The target is an AfsR/SARP family transcriptional regulator from Mycobacterium ulcerans, possibly a single domain of the full protein. The binder is a nanobody of 121 residues, and the site it occupies is built from helices and their adjoining loops.

Target sequence: GRPYSAINELEELATEHPYHEPLWVPLITAYYVAERQLDALNACRQLTRSLAEDLGIAPGPTIRALQEQILRQEPPNVTEAAQLHAHRTIAALQKL

Starting nanobody: QVQLVETGGGSVQAGDSLTLSCAASERLSNLVVVGWYRQVPGKEREPVAALLIDTNYPNYADSVEGRFTISRDNAKNTMYLRMSSLKPEDTAVYYCAALTRLSPYSVKRYWGQGTQVTVSS

Here is the predicted structure of the unmutated complex.
Amino acid sequence: GRPYSAINELEELATEHPYHEPLWVPLITAYYVAERQLDALNACRQLTRSLAEDLGIAPGPTIRALQEQILRQEPPNVTEAAQLHAHRTIAALQKL
Amino acid sequence: QVQLVETGGGSVQAGDSLTLSCAASERLSNLVVVGWYRQVPGKEREPVAALLIDTNYPNYADSVEGRFTISRDNAKNTMYLRMSSLKPEDTAVYYCAALTRLSPYSVKRYWGQGTQVTVSS
Repeated sequence: GRPYSAINELEELATEHPYHEPLWVPLITAYYVAERQLDALNACRQLTRSLAEDLGIAPGPTIRALQEQILRQEPPNVTEAAQLHAHRTIAALQKL
Repeated sequence: QVQLVETGGGSVQAGDSLTLSCAASERLSNLVVVGWYRQVPGKEREPVAALLIDTNYPNYADSVEGRFTISRDNAKNTMYLRMSSLKPEDTAVYYCAALTRLSPYSVKRYWGQGTQVTVSS
């Protein structure tokens, strides 16, 4: 679908699978590409808080690198591999 | 209400492998997360590995990434921690843990009694 409709789907899936970091990568990236920097950073913070409070775990390196990219205001770099990952993640979770 | 029992701890040499088991009193599919934590005397319990039940997605502490593998066998209601390339700094009491959802707003965590792993130089 369109980028905004993908964000809605990702947000719904993130509610259902709040600890599944591979889902949060495309969601945070979509916020950042849409120039929603505050939403991207808030999503990073929400994931970090949920992992820490419920699991005692910090986010993995992919989330940490994405957060650093956003904090430095580096241009988003959406590759074909990242888009394929996002589509596969959404499809796999919607089949559950 | 979830009871967890660890087995498989012991004493090994640096470089050896060891697999811990954790039997749960409930079906693993009823849980949200299962995981392993460890504690050295005088320090806080620290996370080692966690496994999301619905997606089968594992998370590892940086110190064990690439050396440890968390897995499960739903038929046996058992989760495992396969530890390879063990180092003396992996010496600790290892606890399995499970997380259940009590309500949309709260979770409940359960702990096992722990099993000692000792790695000698």

Residues are numbered sequentially along each chain, not by an antibody scheme. The site includes the target's H17 and Y19 to P22, a second stretch around D54 to I57, and R64. All structures here are computed, and each effect comes from comparing modelled interfaces, not from measurement. Every mutation is in the nanobody, and each mutant is made from and compared with the baseline, the best design up to that point.

## Mutant 1: S106T

S106T, in CDR3, is predicted to bind about as tightly as the starting design, which stays the baseline. Neither serine nor threonine makes lasting contact with the target, so the added methyl group probably has nothing to act on.

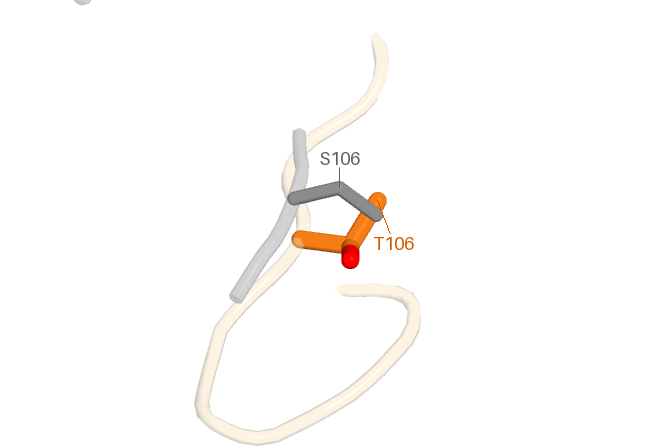
S106T, with no target residue near enough to draw; close-ups show the old side chain in gray, the new one in orange and target residues in blue. These views use one predicted model apiece and draw its polar contacts as dashes; a bond that most other predictions lack is treated as absent in the text.

## Mutant 2: Y57L

With Y57L in CDR2, the nanobody is predicted to bind much more weakly, and the mutation is dropped. The tyrosine lies against the target's H20, E21 and P22, whereas the leucine mutant cannot be placed reliably on the target. A flat aromatic ring suits histidine and proline surfaces, and a shorter, branched side chain probably cannot cover them as well.

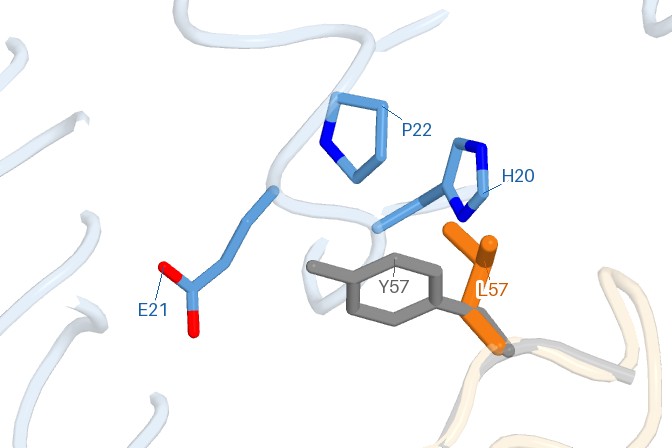
Y57L laid onto the baseline's pose, with target H20, E21 and P22.

## Mutant 3: T55M

T55M, also in CDR2, gives much weaker predicted binding and is discarded. The threonine both hydrogen bonds to the target's H20 and rests against it. Methionine has no hydroxyl and needs more room, and either difference could explain why the mutant has no dependable binding position.

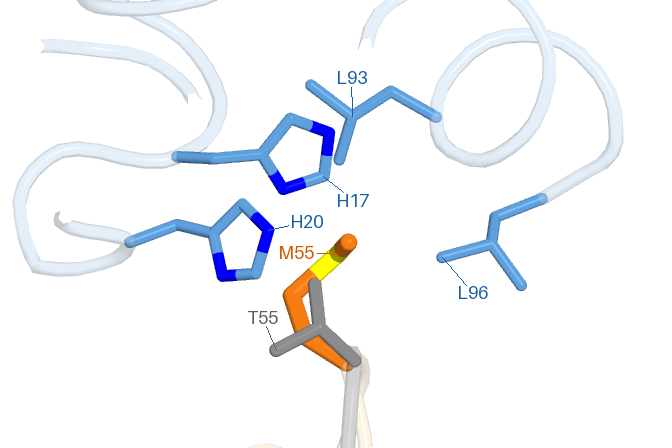
T55M, with target H17, H20, L93 and L96.

## Mutant 4: D54K and N56G

The CDR2 pair D54K and N56G is predicted to bind much more tightly and becomes the baseline. The aspartate hydrogen bonds to the target's H17, while the lysine lies against that residue instead. Position 56 makes no sustained contact before or after.

A positive charge may suit this acidic target better, and glycine may let the loop turn more easily. Because the mutations arrive together, neither can be given the credit.

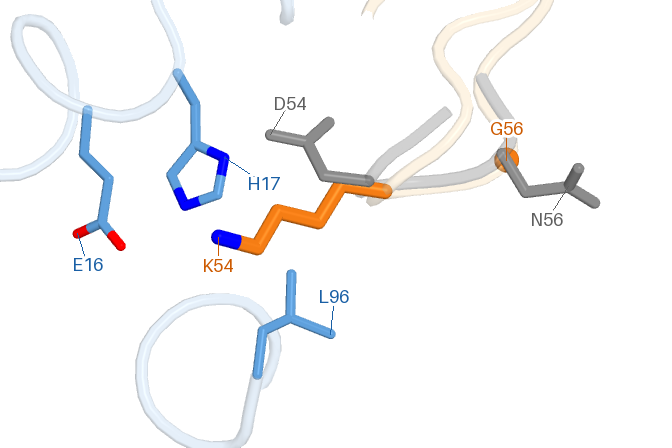
D54K and N56G, with target E16, H17 and L96.

## Mutant 5: V33E and R101Y

Combining V33E in CDR1 with R101Y in CDR3 yields a mutant predicted to bind much more weakly, so neither is kept. In the baseline, V33 touches the target's Y19 and L55, and R101 hydrogen bonds to Y19. The mutant has no trustworthy placement. Burying a carboxylate against largely nonpolar side chains is likely to be costly, although losing the arginine may also matter.

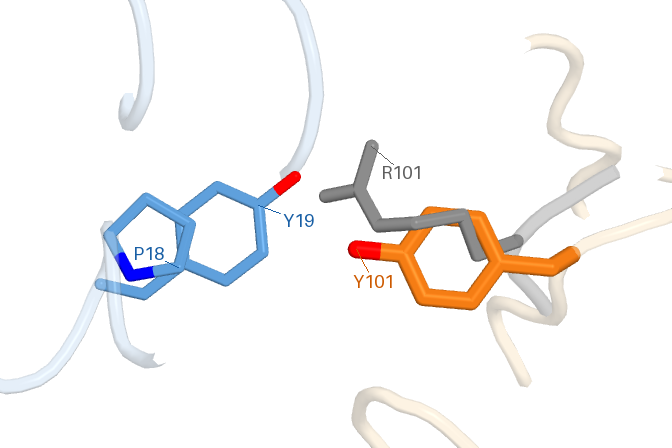
R101Y laid onto the baseline's pose, with target P18 and Y19.

## Mutant 6: Y57M

Y57M is predicted to bind much more weakly, and tyrosine stays. Methionine still reaches the target's H20 and P22 but not E21, and the baseline's hydrogen bond from nanobody N59 to E21 also disappears. Together with Y57L, this suggests that hydrophobicity alone is not enough, and that tyrosine's shape or hydroxyl matters.

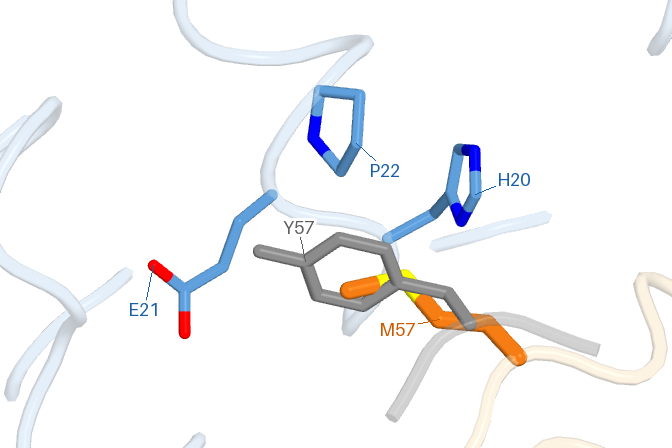
Y57M, with target H20, E21 and P22.

## Mutant 7: N59M

N59M, in CDR2, is predicted to bind more tightly and is carried forward. The asparagine hydrogen bonds to the target's E21 and touches I57, while the methionine only grazes Y19 and L55. These contacts do not explain the gain, though a nonpolar side chain may be easier to bury among such neighbours.

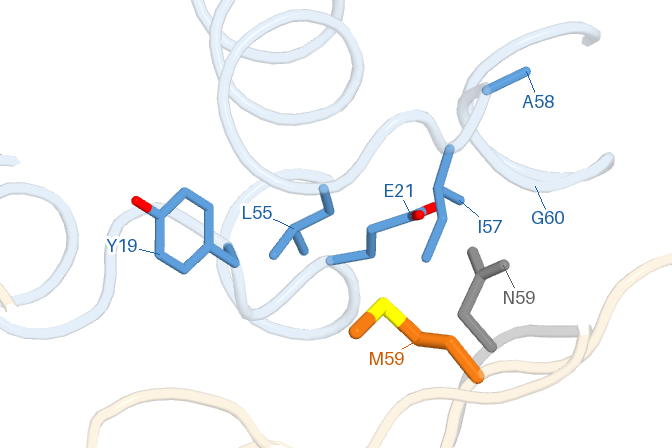
N59M, with target Y19, E21, L55, I57, A58 and G60.

## Mutant 8: K54E and K108E

Predicted binding is weaker with K54E in CDR2 and K108E in CDR3, and both lysines are retained. The side chain at 54 exchanges contact with the target's H17 for contact with L96, while position 108 stays clear of the target. Both mutations reverse a positive charge, which plausibly disfavors an acidic partner, particularly with target E16 near position 54. Their effects are not separated.

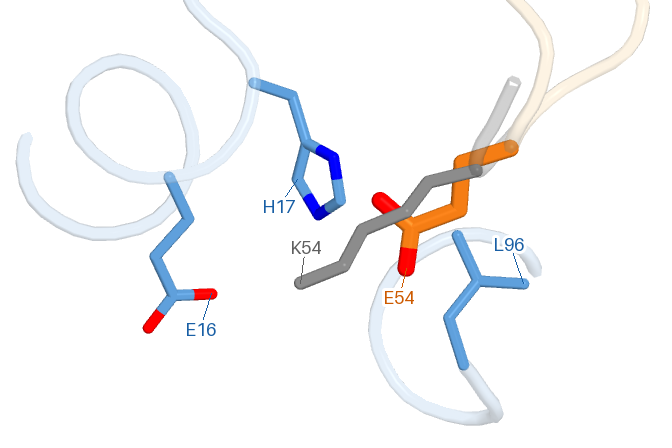
K54E, with target E16, H17 and L96.

## Mutant 9: L52V

The CDR2 mutant L52V is predicted to bind much more weakly and is set aside. Leucine spans the target's Y19 and H20, but valine reaches only Y19. The nanobody's framework residue Y37 also loses its packing against target L55. Valine is similarly nonpolar, so the likely problem is its shorter reach.

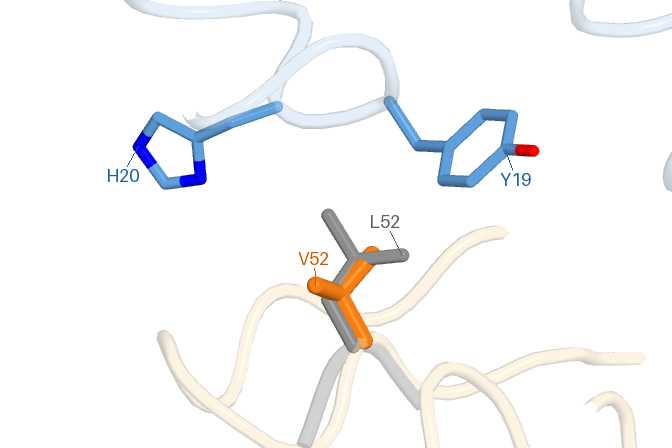
L52V, with target Y19 and H20.

## Mutant 10: V33A and L99F

V33A in CDR1 with L99F in CDR3 is predicted to bind more tightly, making this pair part of the baseline. Position 33 gives up the target's Y19 but keeps L55, and position 99 moves from Y19 to L55. Nanobody M59 gains contact with target I57. Meanwhile, nanobody Y37 no longer nestles against L55, and R109 loses its hydrogen bonds to the backbone of target E53 and D54.

The smaller alanine may make room for the phenylalanine ring, improving the fit around L55 enough to outweigh those losses. Neither mutation is tested alone.

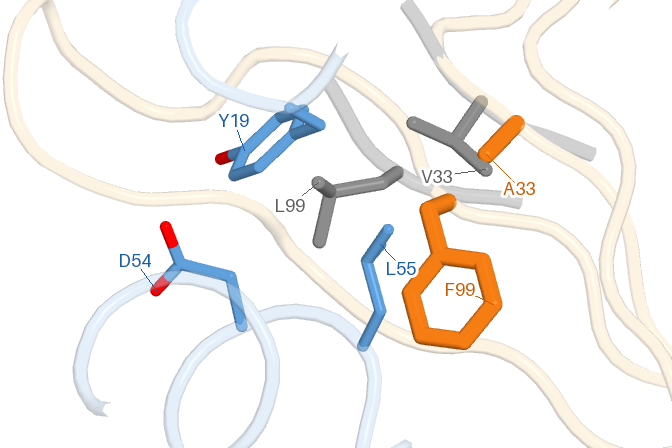
L99F and V33A, with target Y19, D54 and L55.

## Mutant 11: A50I and V107L

A50I in CDR2 and V107L in CDR3 leave predicted binding essentially unchanged, and the baseline stands. Alanine only skims the target's I57, whereas isoleucine meets both L55 and I57. Leucine at 107 keeps the valine's contact with target D54 and adds Y19, but nanobody V32 loses Y19. The gains and the loss may offset each other, so extra contacts need not mean a better interface.

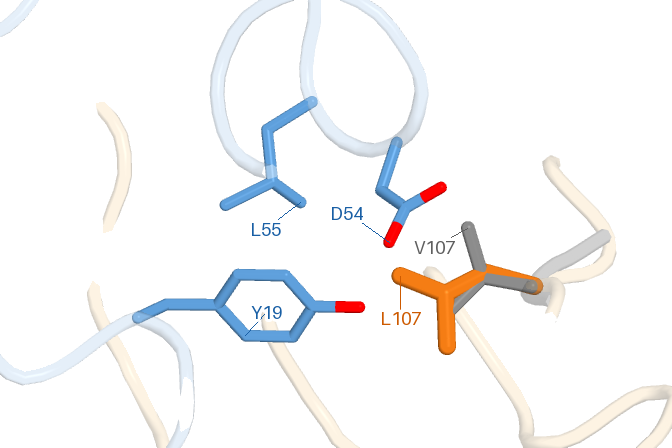
V107L, with target Y19, D54 and L55.

## Mutant 12: V32N and Y57K

The mutant carrying V32N in CDR1 and Y57K in CDR2 is predicted to bind much more weakly and is not retained. The baseline's V32 sits against the target's Y19, and its Y57 covers H20 to P22. With polar replacements at both, the model finds no convincing arrangement. Given the other results at 57, losing the tyrosine could be sufficient, which leaves the effect of V32N uncertain.

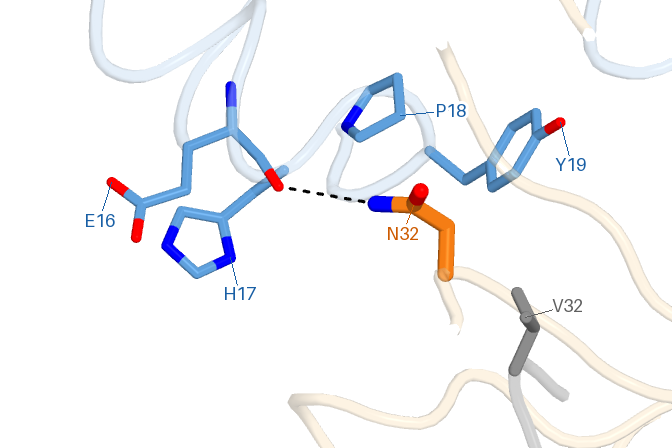
V32N, with target E16, H17, P18 and Y19.

## Mutant 13: K54W and T55S

Together, K54W and T55S in CDR2 weaken predicted binding, and the baseline is unchanged. Lysine touches the target's H17 and L96, and tryptophan extends this to H20 and L93. Serine preserves the hydrogen bond to H20 but lacks threonine's close packing there. The lost positive charge, the added bulk or the missing methyl group could each be responsible.

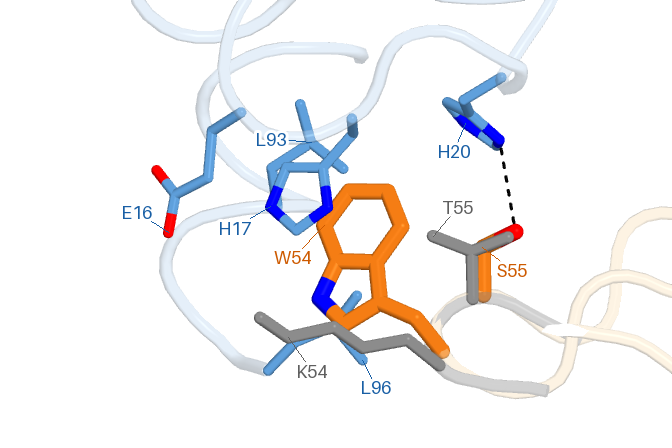
K54W and T55S, with target E16, H17, H20, L93 and L96.

## Mutant 14: F99W

F99W, in CDR3, is predicted to bind more weakly, so phenylalanine remains. Tryptophan keeps the contact with the target's L55 and adds a hydrogen bond to the backbone of target D54. The contacts do not account for the decline, but the larger ring may fit the space less comfortably.

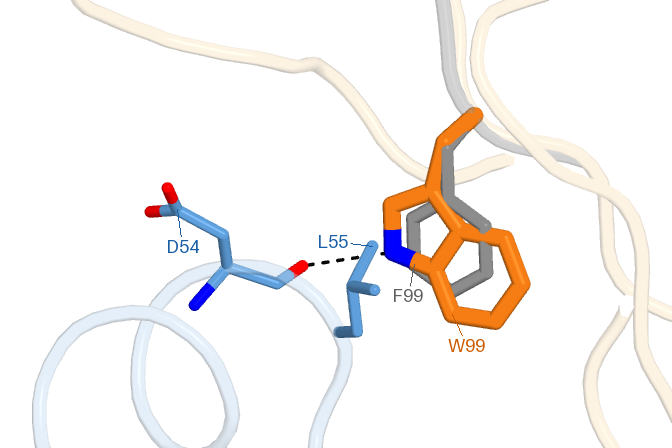
F99W, with target D54 and L55.

## Mutant 15: A33L and V107A

With A33L in CDR1 and V107A in CDR3, the nanobody is predicted to bind much more weakly, and both are discarded. Leucine touches the target's L55 as alanine does, while shortening residue 107 removes its contact with target D54. Nanobody R101 gains a hydrogen bond to target Y19, and framework P47 parts from target G56. Crowding at 33, a gap at 107, or both may unsettle the interface.

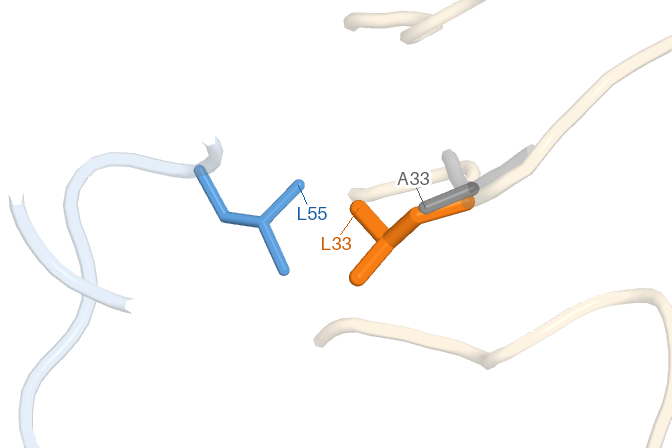
A33L, with target L55.

## Mutant 16: A50F and L52K

A50F and L52K, both in CDR2, produce much weaker predicted binding and are not adopted. In the baseline, A50 lies just within reach of the target's I57, and L52 bridges Y19 and H20. The mutant cannot be positioned with any certainty. Phenylalanine may be too bulky at 50, and lysine brings a charge to a position where even valine fares poorly.

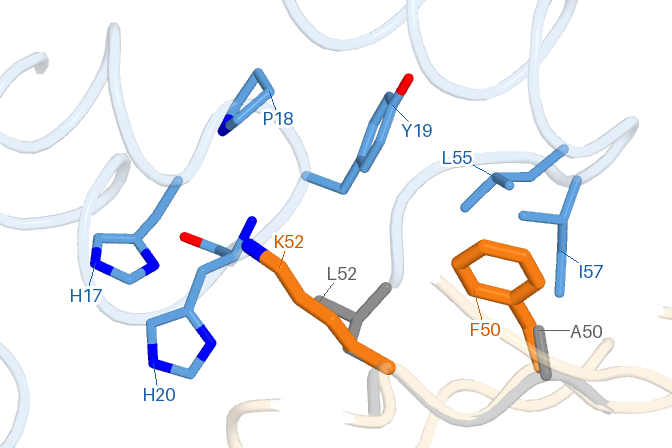
L52K and A50F laid onto the baseline's pose, with target H17, P18, Y19, H20, L55 and I57.

## The resulting design

The best design is mutant 10, which carries V33A, D54K, N56G, N59M and L99F. It is predicted to bind much more tightly than the starting nanobody, and its interface is modelled with confidence.

Final sequence: QVQLVETGGGSVQAGDSLTLSCAASERLSNLVAVGWYRQVPGKEREPVAALLIKTGYPMYADSVEGRFTISRDNAKNTMYLRMSSLKPEDTAVYYCAAFTRLSPYSVKRYWGQGTQVTVSS

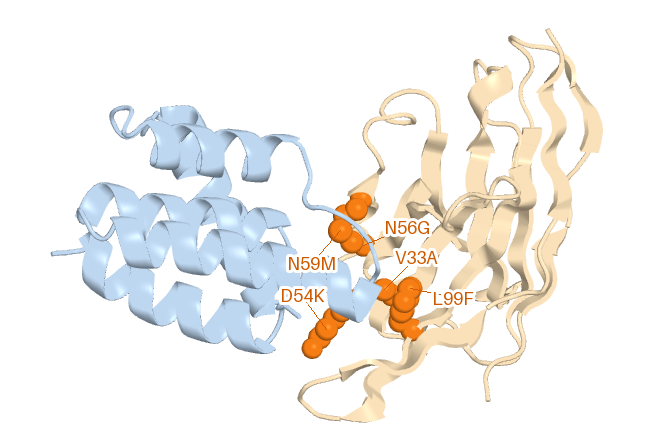
The final complex, with the target in pale blue, the nanobody in pale orange and side chains that differ from the start as orange spheres.

## What the target favors

Around the target's Y19 to P22, the predictions favor closely matched side chains in CDR2: tyrosine at 57, leucine at 52 to reach both Y19 and H20, and threonine at 55 to supply a hydrogen bond as well as packing. Single replacements at these positions all weaken predicted binding greatly. Nanobody V32 adds nonpolar contact with Y19.

Around the target's L55 and I57, they favor nonpolar residues of balanced size: a small alanine at 33 paired with phenylalanine at 99, and methionine at 59, with V107 against neighbouring target D54. Beside the target's H17 and L96, the preferred combination is lysine at 54 with glycine at 56. The framework also contributes, although it is never varied: Y37 hydrogen bonds to the backbone of target L55, P47 meets G56 and I57, and D62 forms a salt bridge with R64.

The predictions argue against replacing the nanobody's Y57, shortening L52 or enlarging F99 to tryptophan. Less directly, from paired mutations, they disfavor added negative charge, charged residues at 33 or 52, and too much bulk at 33 or 50. Fit appears to matter more here than simply adding contacts or hydrogen bonds.